# Fitting a minibinder to a Clostridium dUTPase

An aspartate on one helix of the target met three binder side chains at once: a histidine, a tyrosine and a lysine. Around it lay further acidic residues, a hydrophobic patch and a loop of mixed charge. The target was a dimeric dUTPase from Clostridium, of the all-alpha-NTP-PPase (MazG) superfamily, and the 90-residue binder faced it with helices 3 and 4. All structures and binding effects here were computed rather than measured.

Target sequence: MNLNKLFDLQRVLNDKLVEGHELDEYVLSQRKALGLHVQIGKLANSTNCFRFWGKKDSIDRKVVLEDYLYSLFFILSIGIDKCYTDITLNPRHSEYCLTDQFLTLYIDINDLVITSSKDHYKTIFDDFLALGLSLGFTEEEIENAYIETMTNLKKIK

Starting binder: MSEDDERKLAQIAALAQRVANGENPPDEEIKRTQDTAAELGHEGLYAYKSQMKAAANKLRDSPDPEDQKTGKRVLRQSIRFVLEHAYGRR

This is the structural model for those sequences.
């Protein structure tokens, strides 16, 4: 995965999305933290990993990928704001079920919120990529889908 | 940071280093070190999670099947502890 290419594209998006909106740095940081929590929850919901009720619905892989990419958007955006872009990721196939992986991600995110560091950020990103592998996505598929989706967002305005 | 906190962090680091060197620590020592991590709060829980994951992953990268088995065991126990501490206890 070409991480520098993803951060470069995300940096353009970060600048464009706040254009004309002069938000305080603290307020923006809080909104991105909440946004990441919400998007991880949307992703968990599209996987049905915690559903113990109702009829068994089929999983829409396109919807799961879309929710994954929006979660990735917030992870990249936060890394740029904190200047944590100089990292090496070591994603590994997870030994855990999806529910445990999602719960671990929330712990990782809260670790970053409580004590901001490059190491905490790397931990989120590594566990998030491991989740992507568990969902059946490759690093190449994730990279290509992110670039396509975010390039189309750039064209909108 | 107190001398007591430093001693507890050193206990966590020592266990992680022994695992990284290929040792398979007994359950009772793992449990004592997890208790020490919990006593330190967020800092200790993060240190335990982070260092034990790194040690376990070093073993999972080993060509030795016994190291790989130890690494998987340690990783599973570490995440189970963190999840049970956060969500499973009252």

Each mutant was made from the best design so far, called the parent sequence, and compared with it.

## 1. K53Y/R76D

Binder K53 formed a salt bridge with target D127, while R76 paired with target E95 and rested against Y96. With K53Y/R76D, the binder was predicted to grip far more loosely than the parent sequence. No reliable binding mode emerged. Losing both positive charges probably hurt, though the two effects could not be separated.

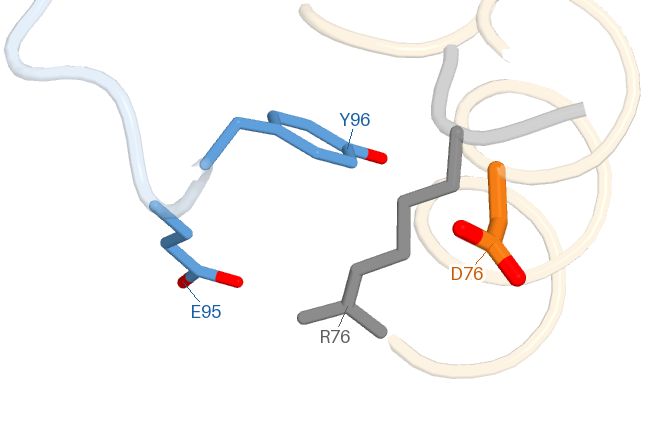
R76D near target E95 and Y96, with the old side chain gray, the new one orange and target residues blue. Only one of the repeated predictions is pictured each time, with dashes for its possible hydrogen bonds; the text counts only contacts that most of the models share.

## 2. Y46R

Binder Y46 lay against target D111 and H120 and hydrogen-bonded to D119 and T123. Y46R likely disfavored complex formation. The binder's placement became uncertain, suggesting that a flexible cation could not replace the ring, even among aspartates.

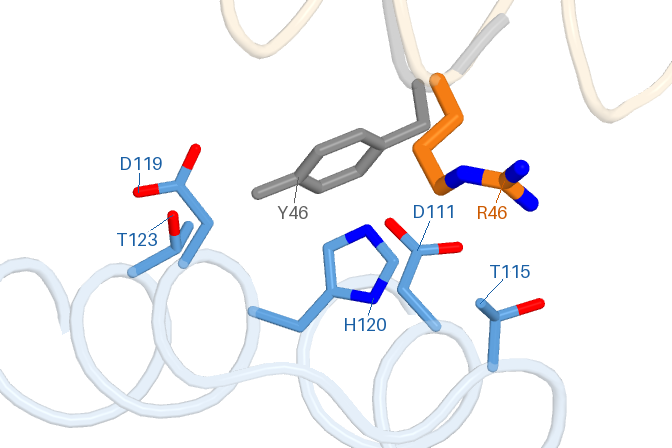
Y46R with target D111, D119, H120 and T123.

## 3. R60Q/L83N

Binder R60 paired with target E95 and bonded to the H93 backbone, close to the like-charged R92; binder L83 touched target D100 and L103. Scoring R60Q/L83N predicted poorer binding. The complex was ill defined, and either the lost charge or the lost hydrophobic surface could have been responsible.

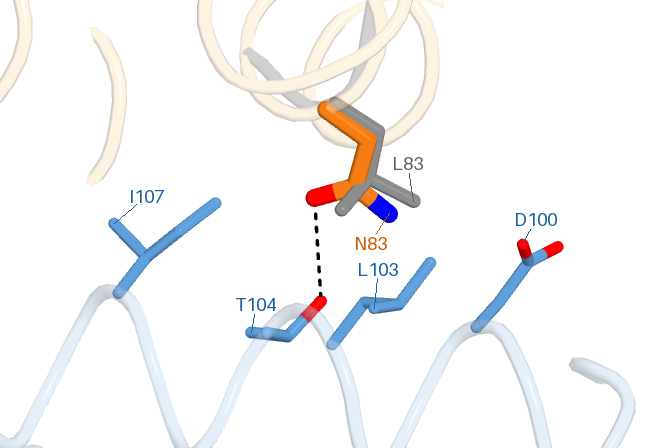
L83N with target D100, L103, T104 and I107.

## 4. H42L

Binder H42 hydrogen-bonded to target D111 and packed against both it and I114. H42L left a weaker predicted binder. Leucine kept only the I114 contact, so histidine's polar ring apparently offered something a hydrocarbon could not.

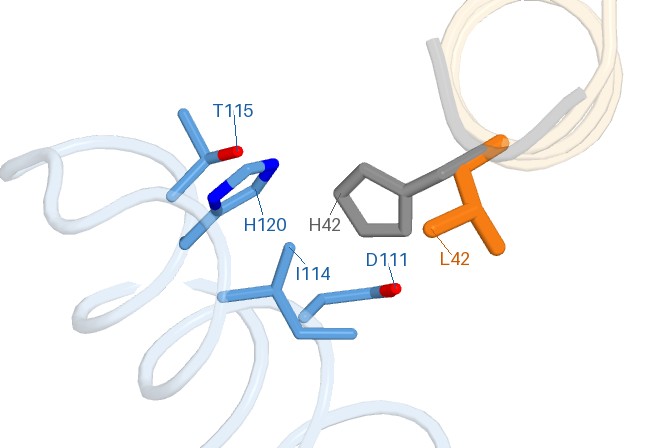
H42L beside target D111, I114 and T115.

## 5. L75I

Binder L75 made a backbone hydrogen bond to target Y96. L75I was computed to be roughly affinity-preserving and was not adopted. Isoleucine added contact with target E95, and the hydrogen bond survived, presumably because it did not involve the side chain.

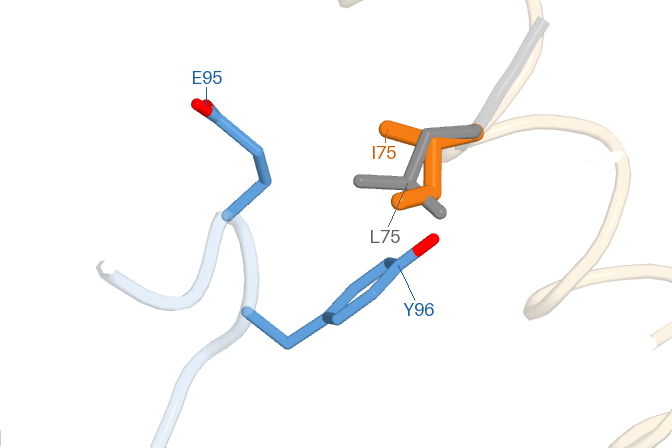
L75I beside target E95 and Y96.

## 6. Y46R/L75M

These changes replaced the ring lying against target D111 and H120 and the leucine whose backbone bonded to target Y96. The mutant was expected to hold the target far more loosely. It could not be placed with confidence. Y46R had already hurt alone, and methionine may have added to the damage.

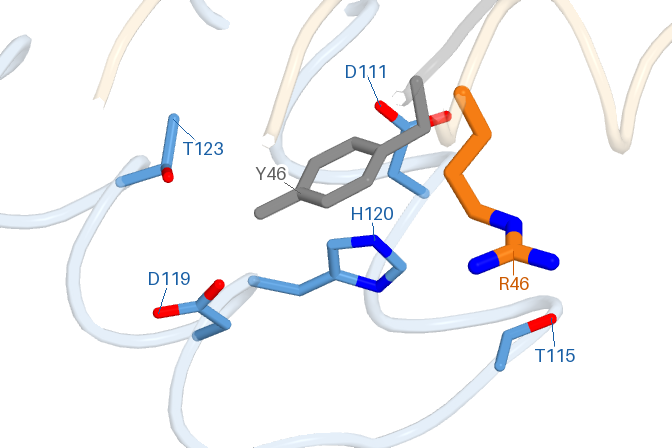
Y46R amid target D111, T115, D119, H120 and T123.

## 7. I79W

Binder I79 leaned on target Y96. I79W likely left complex formation about unchanged, and the parent sequence stayed. Tryptophan kept that contact, reached target D100 and hydrogen-bonded to T104, a reminder that added contacts need not improve a design.

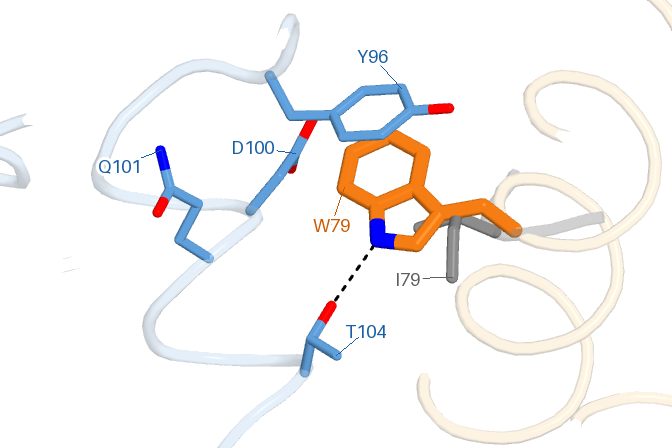
I79W with target Y96, D100 and T104.

## 8. V82L/L83I

Binder V82 touched target I107, and its neighbor L83 touched target D100 and L103. Scoring V82L/L83I predicted better binding, and this became the parent sequence.

L82 only grazed I107, while I83 kept both partners. Elsewhere, binder H42 gained a hydrogen bond to target T115, and binder L75 lost its bond to target Y96. The pair may have reseated helix 4, but neither change could be credited alone.

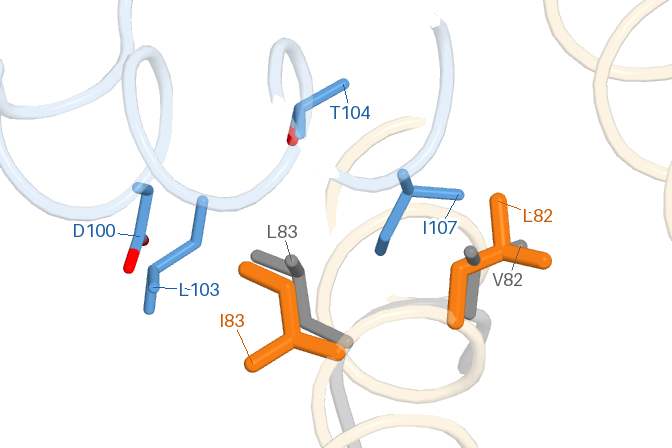
V82L/L83I facing target D100, L103, T104 and I107.

## 9. K53P/R60M

Binder K53 and R60 formed salt bridges with target D127 and E95, respectively. K53P/R60M made for a much weaker binder in the prediction. No dependable arrangement was found. Both charges were gone, and proline, lacking a backbone amide hydrogen, may also have distorted helix 3.

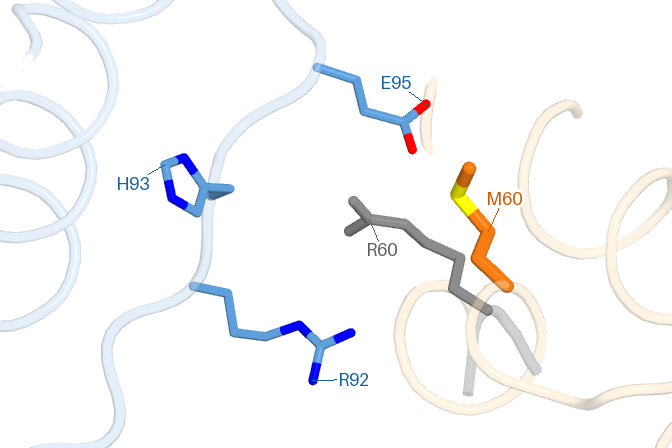
R60M, laid onto the earlier design's pose, near target R92, H93 and E95.

## 10. K53H

This change altered only the lysine paired with target D127. K53H was computed to be affinity-lowering. Histidine made no lasting contact with the target, probably being too short and too rarely charged to maintain the bridge.

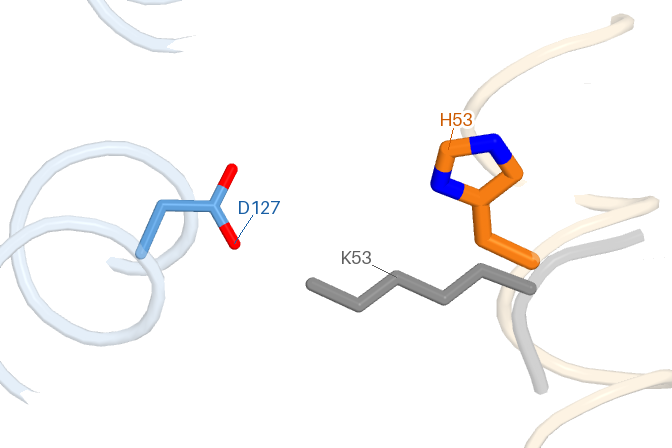
K53H opposite target D127.

## 11. I83A

Binder I83 sat against target D100 and L103. Once I83A was made, the modelled grip was far looser. The binder had no well-defined position, suggesting that a methyl group was too small to cover this patch.

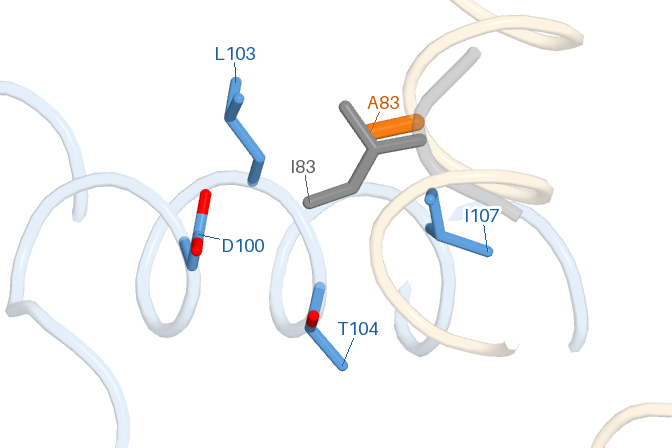
I83A facing target D100, L103, T104 and I107.

## 12. L82W

Binder L82 made only glancing contact with target I107. L82W likely hindered complex formation. Tryptophan packed against target T104 and I107 and hydrogen-bonded to T104, but binder H42 lost its bond to target T115. The bulky ring perhaps shifted the rest of the interface.

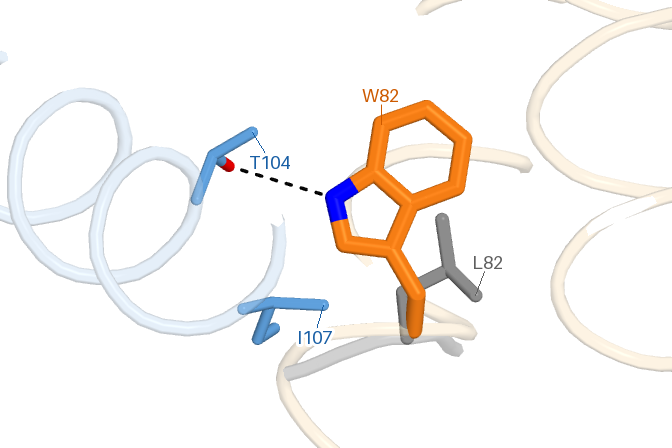
L82W beside target T104 and I107.

## 13. Y46W

Binder Y46 contacted target D111, D119 and H120, with hydrogen bonds to D119 and T123. Scoring Y46W pointed to better predicted binding, and the change was carried forward. Tryptophan gave up those hydrogen bonds but packed against all of these residues. Broad aromatic surface therefore seemed more useful here than the tyrosine hydroxyl, which also fitted arginine's poor showing.

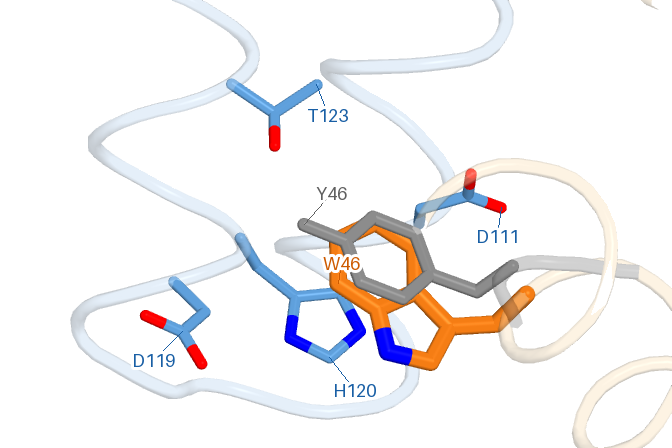
Y46W among target D111, D119, H120 and T123.

## 14. D61Y

Binder D61 formed a salt bridge with target R92. D61Y left a far weaker predicted binder. Tyrosine lay against R92 and bonded to the target's H93 backbone, while binder H42 lost its packing on target D111 and its bond to T115. The new contacts apparently could not replace the charge pair.

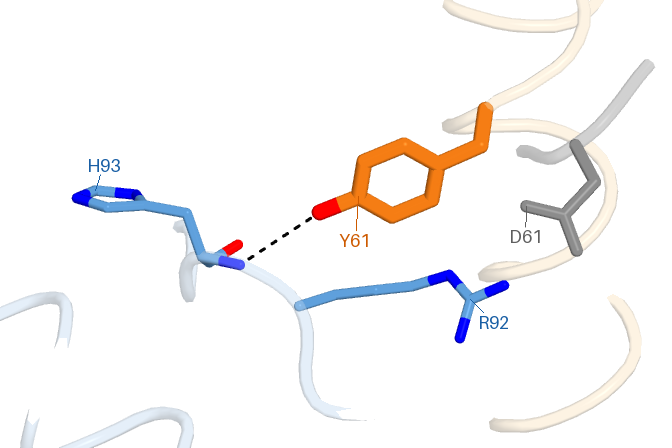
D61Y beside target R92 and H93.

## 15. Y87F

Binder Y87 covered target L103 and I107. Y87F was predicted to lower affinity. Phenylalanine kept both contacts, and binder R60 and L75 even regained their links to target E95 and Y96. The hydroxyl seemed to matter, but the contacts did not explain why.

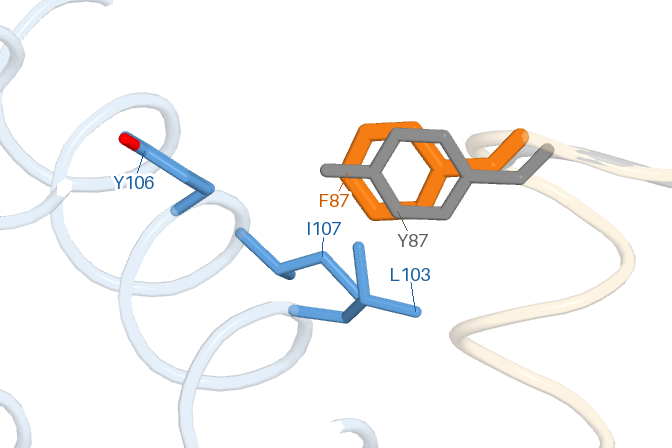
Y87F with target L103, Y106 and I107.

## 16. K53I

Here a branched hydrocarbon replaced the lysine that bridged to target D127. With K53I, the binder was expected to grip more loosely than the parent sequence. Isoleucine found no stable partner, although binder R60 regained its bridge to target E95. As with histidine, the missing charge was the likely cause.

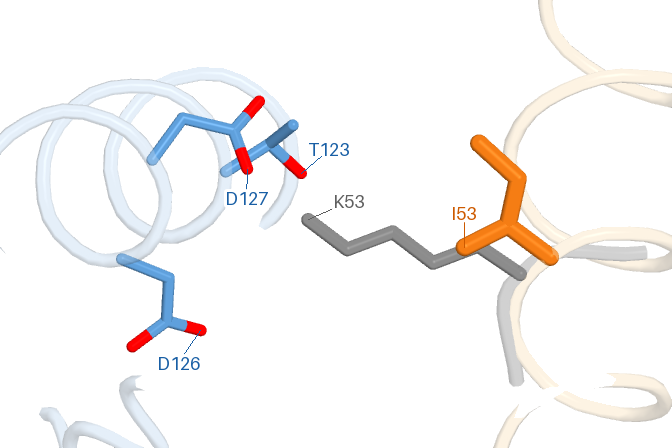
K53I near target T123, D126 and D127.

## 17. K49H

Binder K49 bridged to both D108 and D111 of the target. K49H likely disfavored complex formation strongly. Histidine held no consistent contact, and binder W46 lost touch with target T123. New hydrogen bonds from binder H42 and E43 to target D111 and T115 apparently could not make up for the absent cation.

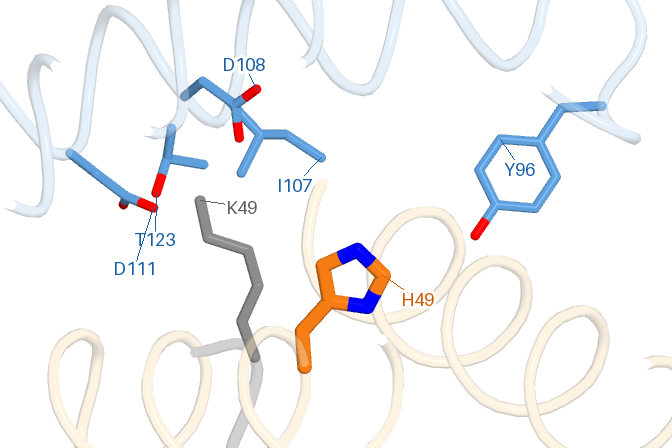
K49H near target D108, D111 and T123.

## 18. K53R/I79G

Binder K53 paired with target D127, and binder I79 rested on target Y96. Scoring K53R/I79G predicted better binding, and both changes were kept.

Arginine preserved the bridge, whereas glycine scarcely reached Y96. Binder R60 and L75 regained their links to target E95 and Y96, while binder K72 lost a bridge to E95 and binder R76 lost its Y96 contacts. Arginine's reach or a resettling against the target loop may have helped; neither change was tested alone.

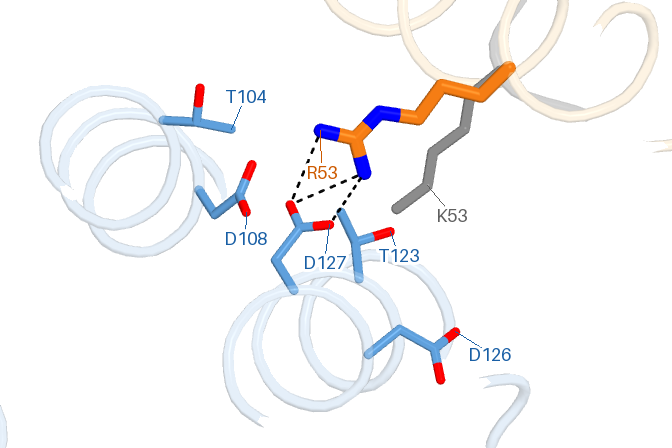
K53R near target D108, T123, D126 and D127.

## The resulting design

The best design carried Y46W/K53R/I79G/V82L/L83I. It was predicted to bind far better than the starting binder, with a confidently modelled interface.

Final binder: MSEDDERKLAQIAALAQRVANGENPPDEEIKRTQDTAAELGHEGLWAYKSQMRAAANKLRDSPDPEDQKTGKRVLRQSGRFLIEHAYGRR

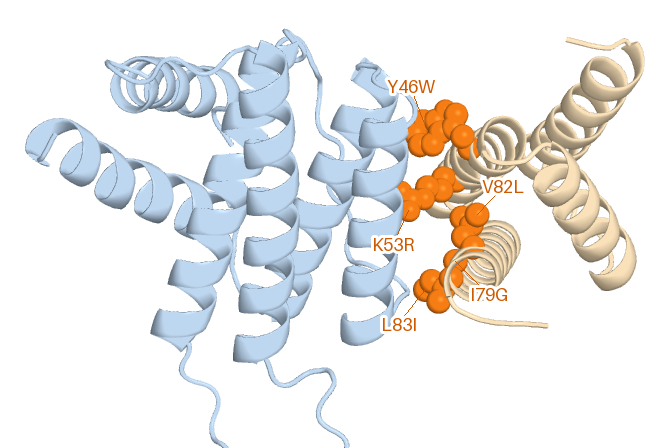
The final complex, with the target pale blue, the binder pale orange and side chains that differ from the start as orange spheres.

## What this target wants from a binder

On binder helix 3, the predictions favored complementary charges: lysine at 49 for target D108 and D111, lysine or arginine at 53 for target D127, and aspartate at 61 for target R92. They also favored a large aromatic at 46, with tryptophan ahead of tyrosine, and histidine over leucine at 42. Binder R60 was changed only alongside other residues, so its own importance remained uncertain.

On helix 4, they favored a substantial aliphatic side chain at 83 against target L103, a medium-sized one at 82, and tyrosine at 87 over target L103 and I107. Position 79 appeared tolerant of very different sizes, and 75 accepted isoleucine.

The changes to avoid, by these predictions, were removing the charges at binder positions 49, 53 or 61, putting arginine at 46 or tryptophan at 82, shrinking 83 to alanine, and dropping the hydroxyl at 87.